Client: One residue stands out on toluene monooxygenase, the bacterial target here: an arginine in a strand, facing a small designed binder. These are the two chains.
Target: MMSEEVAGVYDRVGPVLQAGTVTNAIIAAIKDLNKDVMVVDRGAYVRVLVPQCCVVTRSAIEKHLGRPFRFPGELETVMSAFKGSLQLNQEDAAWRFAVRTRKSG
Starting binder: DEFKKFYKILKKLVKKYGKRVKVIRKKNHIEIFIYSDNEVIQFRLFNPKKGNYEYVIELVKEFLEEN

Predicted structure:
Amino acid sequence: MMSEEVAGVYDRVGPVLQAGTVTNAIIAAIKDLNKDVMVVDRGAYVRVLVPQCCVVTRSAIEKHLGRPFRFPGELETVMSAFKGSLQLNQEDAAWRFAVRTRKSG
Amino acid sequence: DEFKKFYKILKKLVKKYGKRVKVIRKKNHIEIFIYSDNEVIQFRLFNPKKGNYEYVIELVKEFLEEN
């Protein structure tokens, strides 16, 4: 009854990450920093989705990984794709839902 | 040509679901926009190789089937 009214089906954003130890730390970091985190495990890769905005920081990843993390380089290495608009810098990443005026290309 | 094959498959797949696609090639990644009247879905594919293209097609299919 309410399945299509789950706000965030169309506005969920976040990375697609290759499975592995680094990805596990990134997922844990995302869960620390965001609400309503959905994880879809496809074996070889994992989709991580958050309504409206998904954020992650170098420090949160390092906390879970237990070693220094080269940000954003190591993130980019394991992230094969993402949903949303990505903002990256040396300390954090954010995937944001962007509602745009419709323009055909 | 790997990209041309990818693009043909991608366009056909996206059109099957009634959506439109735009692909922009950058120096170290590809941006893919899939959109309709009420939504815009963006992908950024780093380090595009043959295997990456195949994975993107599967991801896009999965995504389209979820919506």
């Amino acid at each position: 009854m309410m399945s299509e009214e789950v706000a965030g089906v169309y506005d969920r954003v976040g990375p697609v990450l290759q499975a592995g130890t680094v990805t596990n730390a990134i997922i844990a970091a995302i869960k620390d920093l965001n609400k309503d985190v959905m994880v879809v495990d496809r074996g070889a890769y994992v989709r991580v989705l958050v309504p409206q905005c998904c954020v992650v920081t170098r420090s949160a990843i390092e906390k879970h990984l237990g070693r220094p993390f080269r940000f954003p380089g190591e993130l980019e290495t394991v992230m094969s794709a993402f949903k949303g608009s990505l903002q990256l810098n040396q300390e954090d990443a954010a995937w944001r839902f962007a509602v745009r005026t419709r323009k055909s290309g | 040509d790997e990209f041309k094959k990818f693009y043909k498959i991608l366009k056909k797949l996206v059109k099957k679901y009634g959506k439109r696609v735009k692909v922009i090639r950058k120096k170290n990644h590809i941006e893919i926009f899939i959109y309709s009247d009420n939504e815009v879905i963006q992908f950024r594919l780093f380090n595009p190789k043959k295997g990456n293209y195949e994975y993107v097609i599967e991801l896009v299919k999965e995504f389209l089937e979820e919506n």
The arginine is the target's R47. What does the binder set against it?

Consultant: Acid. In the starting model, the binder's E66, on helix 2, forms a salt bridge with R47, and E62 pairs with the target's R42. Beside them, the binder's strand 3 lies along the target's M79 to F82. These structures and rankings are computed, not measured: plausible, but only predictions.

Client: The first step has four mutations: Y to F at position 35, E to D at position 39, F to L at position 43 and F to L at position 46. How does it fare?

Consultant: It ranks about the same as the start, which remains the best design so far. On strand 3, F46 sits against the target's E76 and M79, while L46 moves to F82. L43 touches A81 and F82 only lightly. Swapping one greasy side chain for another perhaps changes too little to matter.

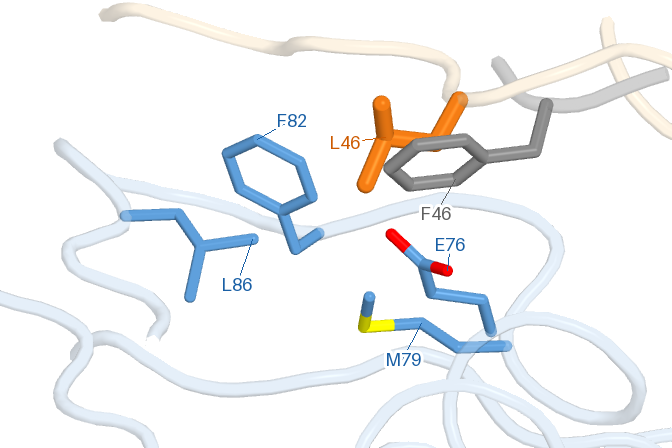
F to L at position 46, old side chain gray and new one orange, near the target's E76, M79, F82 and L86 in blue. Here and below, any dashes link polar atoms that lie close in one sampled model; the text follows the consensus of the predictions, so the two can differ.

Client: The next step also starts from the original binder: N to K at position 38, L to I at position 45, F to N at position 46 and Y to Q at position 55. What happens?

Consultant: It ranks far higher and becomes the best design so far. N46 replaces a greasy contact with a side-chain H-bond to the target's M79 backbone, plus backbone pairing with S80. K38, in a loop, pairs through its backbone with R100, and Q55, on helix 2, rests against Y45. The whole pose shifts, so no single mutation earns the credit, though a polar side chain plausibly suits the exposed backbone at M79.

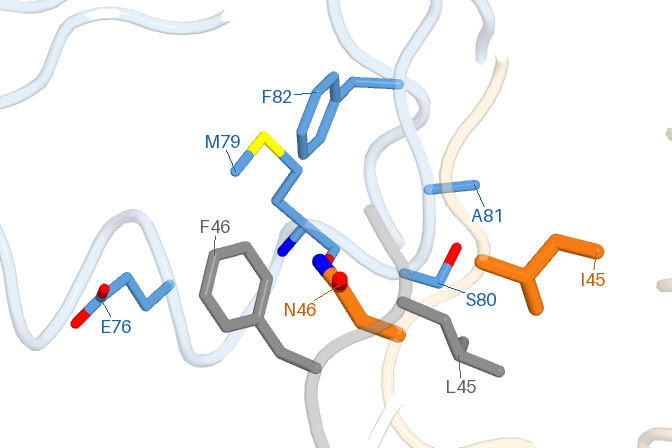
F to N at position 46 and L to I at position 45, near the target's E76, M79, S80, A81 and F82.

Client: On that design, strand 3 gets R to W at position 44 and I to S at position 45. Does the ranking move?

Consultant: It ranks far lower, so neither mutation is kept. R44 pairs with the target's F82 through its backbone; W44 still covers F82, and M79 too, but that pairing is gone. The bulk of tryptophan may disturb the strand, although S45 changes alongside it.

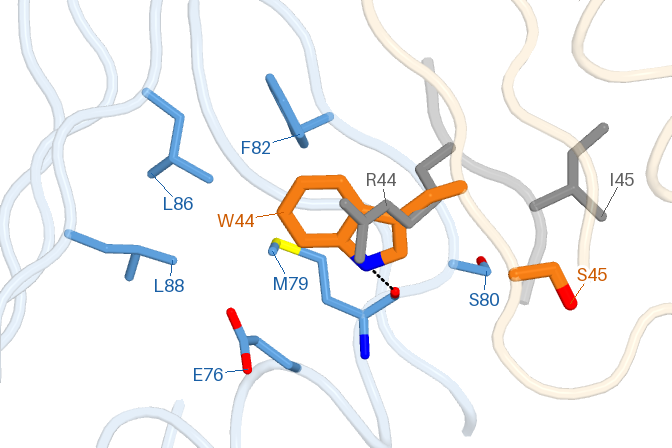
R to W at position 44 and I to S at position 45, with the old binder laid onto the new pose, near the target's E76, M79, S80, F82, L86 and L88.

Client: Now the end of the binder: F to Y at position 63, on helix 2, and N to D at position 67, in the loop after it. Both residues sit near the target's K83. What is the result?

Consultant: This one ranks far lower and is dropped. F63 lies against K83, while N67 H-bonds to K83 and rests on Y10. The model gives no reliable placement for the variant, so its new contacts can't be read. Charge alone doesn't explain the result, since an acid near K83 should be welcome.

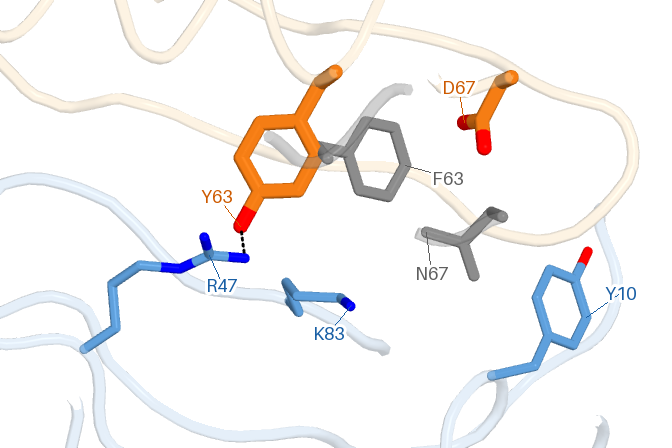
F to Y at position 63 and N to D at position 67, near the target's Y10, R47 and K83.

Client: Next come K to L at position 38, I to V at position 41, R to W at position 44 and L to W at position 59. L59 is the helix 2 residue nestled among the target's V16, Y45 and R47. How does the set rank?

Consultant: Far lower, and the best design so far stands. Again the predicted pose is too uncertain to interpret. Two tryptophans add a lot of bulk to the interface, a possible reason, but four mutations together can't be separated.

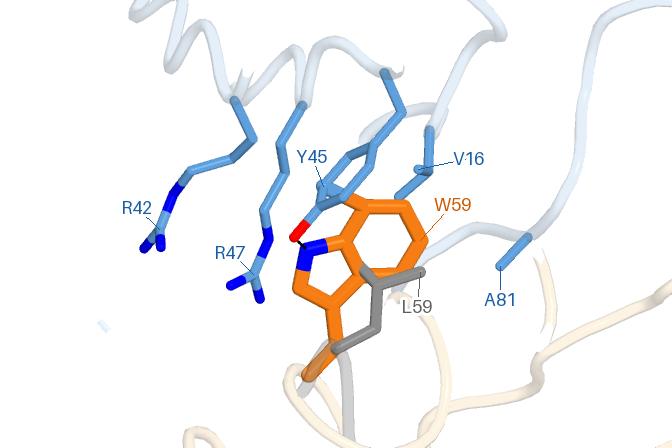
L to W at position 59, near the target's V16, R42, Y45, R47 and A81.

Client: The following step combines S to A at position 36, D to E at position 37, E to F at position 39 and E to K at position 66. Where does that land?

Consultant: Far lower, so the set is not carried forward. A36 keeps its H-bond to the target's R100, as expected of a bond made by the binder's backbone, and F39 still rests on F97. The clear loss is at position 66: E66 bridges both R47 and K83, and K66 holds neither. Like charges repelling is the likely reason.

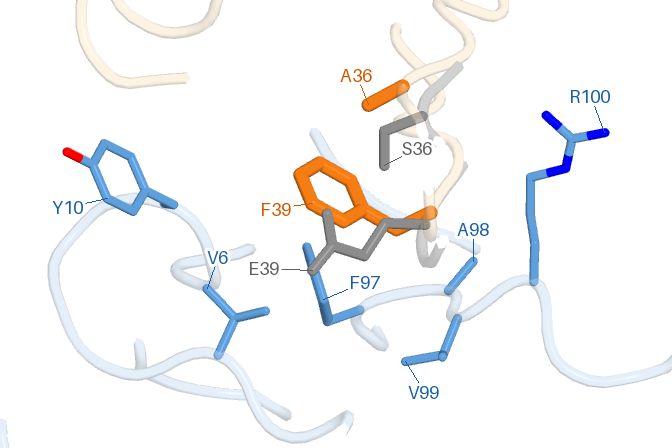
E to F at position 39 and S to A at position 36, near the target's V6, Y10, F97, A98, V99 and R100.

Client: Strand 3 again: I to L at position 41 and I to M at position 45. Does the prediction favor them?

Consultant: No, the pair ranks far lower and is left out. L41 leaves the target's F97 for K83, M45 loses its light touch on A81, and F43 lets go of F82 and K83. The contacts show a rearrangement, but not why the drop is so large.

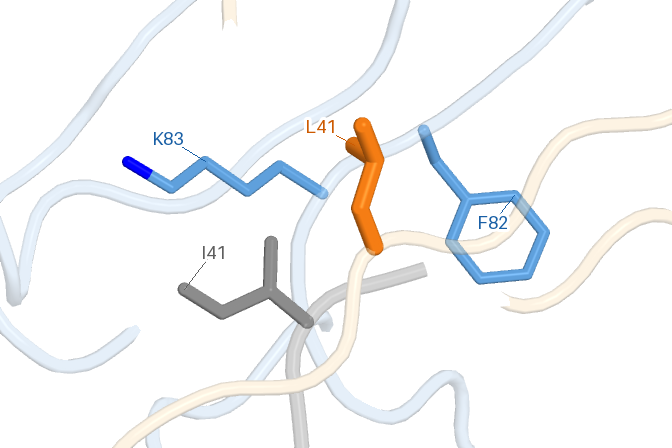
I to L at position 41, with the old binder laid onto the new pose, near the target's F82 and K83.

Client: And V to L at position 40, on strand 3, with E to V at position 66?

Consultant: That ranks far lower; both revert. V40 pairs with the target's A98 through its backbone and sits against R100, while E66 holds R47 and K83. The variant has no dependable pose, but V66 has no charge to offer those two basic residues, which probably hurts.

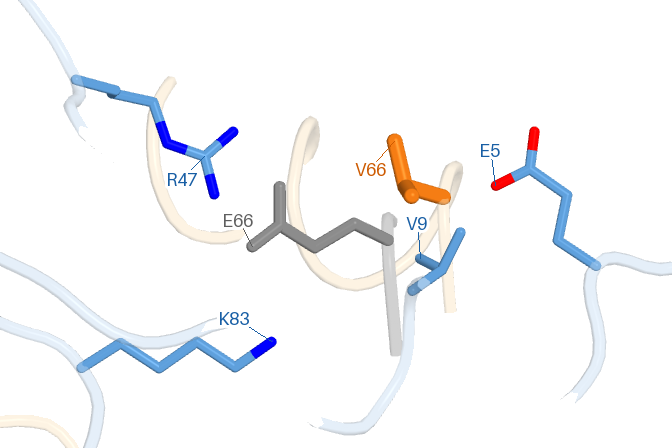
E to V at position 66, near the target's E5, V9, R47 and K83.

Client: What about S to A at position 36, F to I at position 43, R to K at position 44 and E to I at position 66?

Consultant: The set ranks far lower, leaving the best design so far untouched. F43 covers the target's A81, F82 and K83, but the variant's own contacts are too uncertain to describe. I66 removes the acid facing R47 and K83, a likely contributor, though the other three mutations may share in the drop.

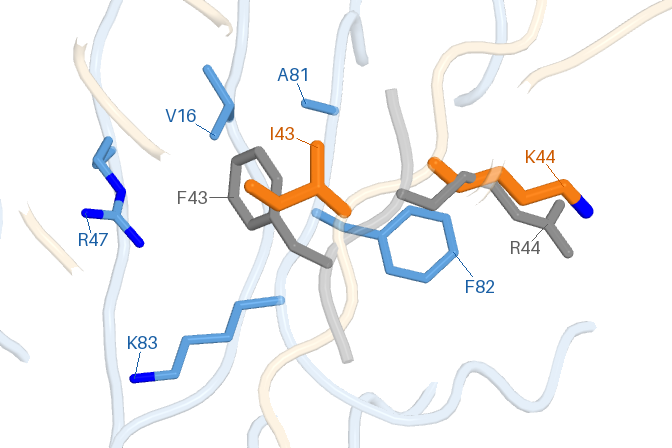
F to I at position 43 and R to K at position 44, with the variant laid onto the earlier design's pose, near the target's V16, R47, A81, F82 and K83.

Client: Position 66 can also keep its charge. How does E to D there rank, together with F to Y at position 63?

Consultant: Far lower, and neither is adopted. Y63 still rests on the target's K83, yet D66 loses both salt bridges and only brushes Y10. Aspartate is shorter than glutamate, so it may not reach R47 and K83.

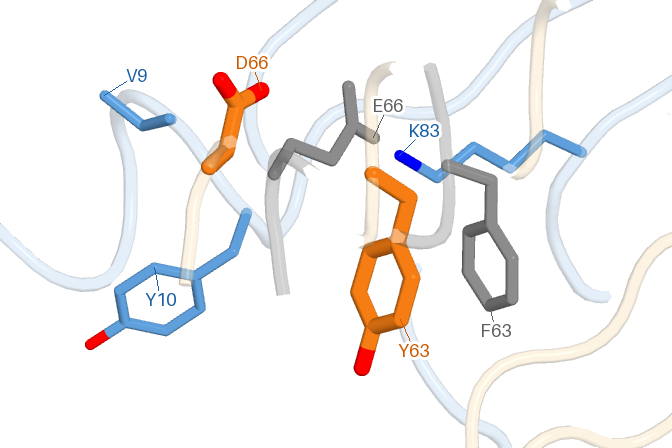
E to D at position 66 and F to Y at position 63, with the old binder laid onto the new pose, near the target's V9, Y10 and K83.

Client: Then two aspartates: K to D at position 38 and N to D at position 46. What do they do?

Consultant: They rank far lower and are discarded. No trustworthy pose emerges. D46 trades N46's neutral amide, which H-bonds to the target's M79 backbone, for a negative charge, and that may cost the bond. The effect of D38 can't be separated out.

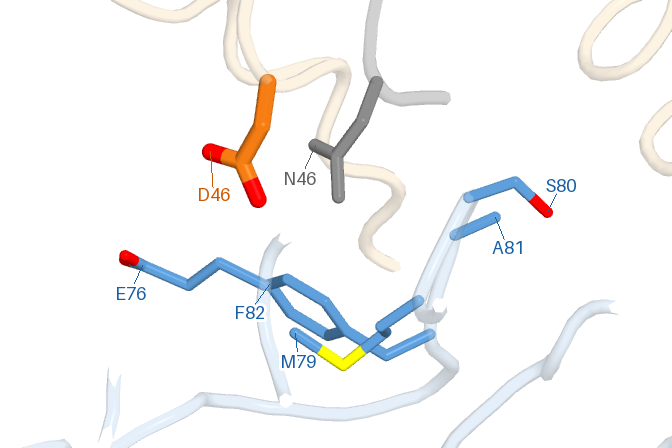
N to D at position 46, near the target's E76, M79, S80, A81 and F82.

Client: Now D to T at position 37, E to V at position 39, Q to Y at position 42 and N to E at position 67. Higher or lower?

Consultant: Far lower, so the earlier residues stay. Y42 keeps its backbone pairing with the target's G84 but leaves S85, and V39 swaps F97 for Y10 and V99. Meanwhile N46 loses its H-bond to M79, and E67 lacks N67's bond to K83. Those lost polar contacts are a plausible reason.

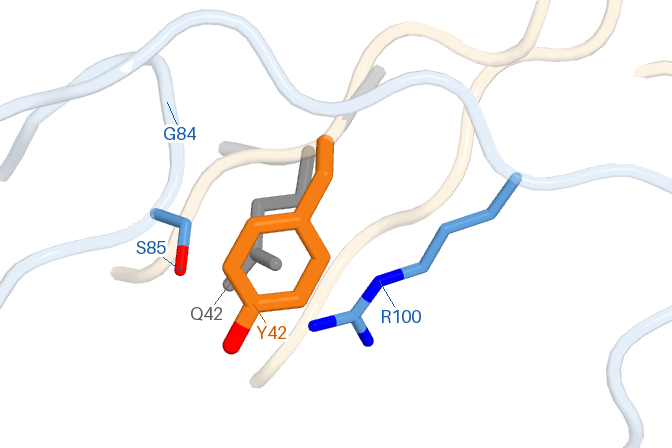
Q to Y at position 42, near the target's G84, S85 and R100.

Client: Strand 3 next takes V to I at position 40 and R to F at position 44. What follows?

Consultant: A far lower rank, and no change to the best design so far. The pose shifts: position 44 loses its pairing with the target's F82, position 42 its pairing with G84, and position 40 its pairing with A98. As with W44, a large aromatic at position 44 may fit the strand badly, but I40 is a second suspect.

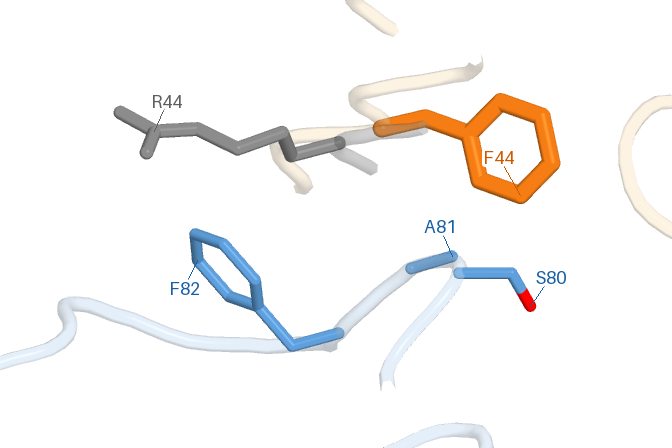
R to F at position 44, near the target's S80, A81 and F82.

Client: The same strand gets F to M at position 43 and R to Q at position 44. How do these compare?

Consultant: They rank higher, and both join the best design so far. Q44 keeps R44's backbone pairing and its contact with the target's F82. M43 touches R47, F82 and K83 more lightly than F43 does. Q44 also removes a positive charge from an interface that includes R47 and K83, which may help, though the two mutations aren't tested apart.

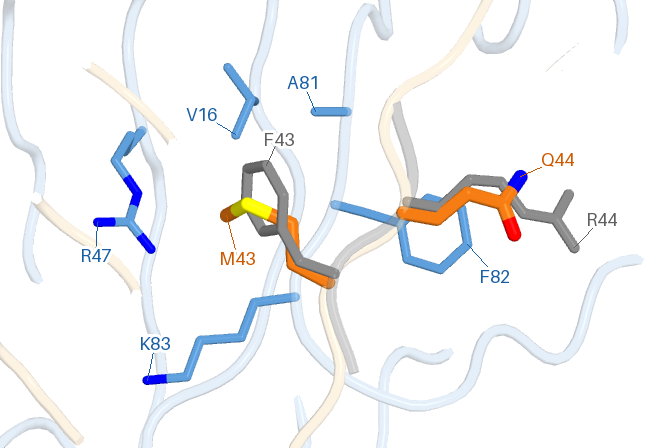
F to M at position 43 and R to Q at position 44, near the target's V16, R47, A81, F82 and K83.

Client: With those in place, the loop before strand 3 takes D to P at position 37 and E to Y at position 39. What is the outcome?

Consultant: The pair ranks higher and is carried forward. E39 rests on the target's F97; Y39 keeps that contact, adds Y10 and V99, and H-bonds to Y10. S36 loses its backbone bond to R100, and I41 leaves F97. Tyrosine's mix of ring and hydroxyl probably outweighs this, while P37 touches R100 as lightly as D37.

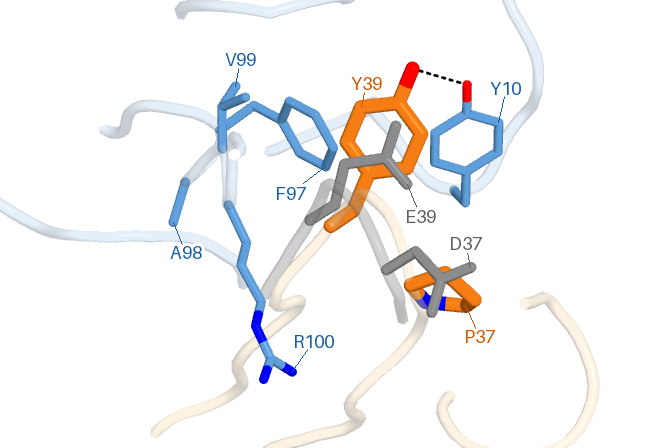
E to Y at position 39 and D to P at position 37, near the target's Y10, F97, A98, V99 and R100.

Client: And V to I at position 21, on strand 1, with S to R at position 36?

Consultant: That ranks far lower and is set aside. Neither position has a steady target contact before or after. I41 gains K83 and F63 gains R47, so the contacts don't explain the drop.

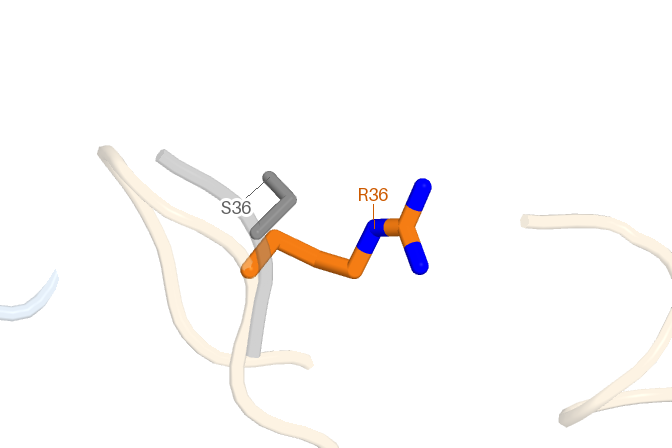
S to R at position 36, with no target residue close enough to be drawn.

Client: Which design comes out on top?

Consultant: The one with P37 and Y39, which ranks far higher than the start and has a confident predicted interface.
Final binder: DEFKKFYKILKKLVKKYGKRVKVIRKKNHIEIFIYSPKYVIQMQINNPKKGNYEQVIELVKEFLEEN

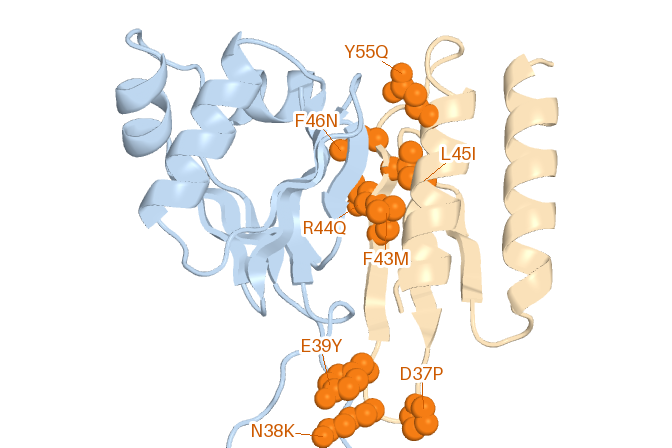
The whole final complex, target pale blue and binder pale orange, with side chains that differ from the start as orange spheres.

Client: So what does this target want from a binder?

Consultant: The predictions favor a long acid at position 66, reaching R47 and K83. Lysine, valine, isoleucine and even aspartate there all rank far lower, though always with other mutations. E62 adds a second acid, bridging R42 and R47 in the final model.

Along strand 3, they favor residues that keep the backbone pairing with F82 and G84. Position 44 does best with neutral, polar glutamine; sets with tryptophan, phenylalanine or lysine there rank far lower. Position 46 favors asparagine, which can bond to M79's backbone, over a greasy or charged side chain.

In the loop, position 39 favors tyrosine, with a ring for F97 and a hydroxyl group to H-bond with Y10. On helix 2, L59 fills the space by V16, Y45 and R47, and F63 covers K83; bulkier tryptophan at 59 and tyrosine at 63 appear only in sets that fall.

What to avoid, then, is losing the acid at 66, putting big aromatics at 44, or putting a charge at 46. Most of these mutations come in groups, so each lesson is a lead to test singly, not a settled rule.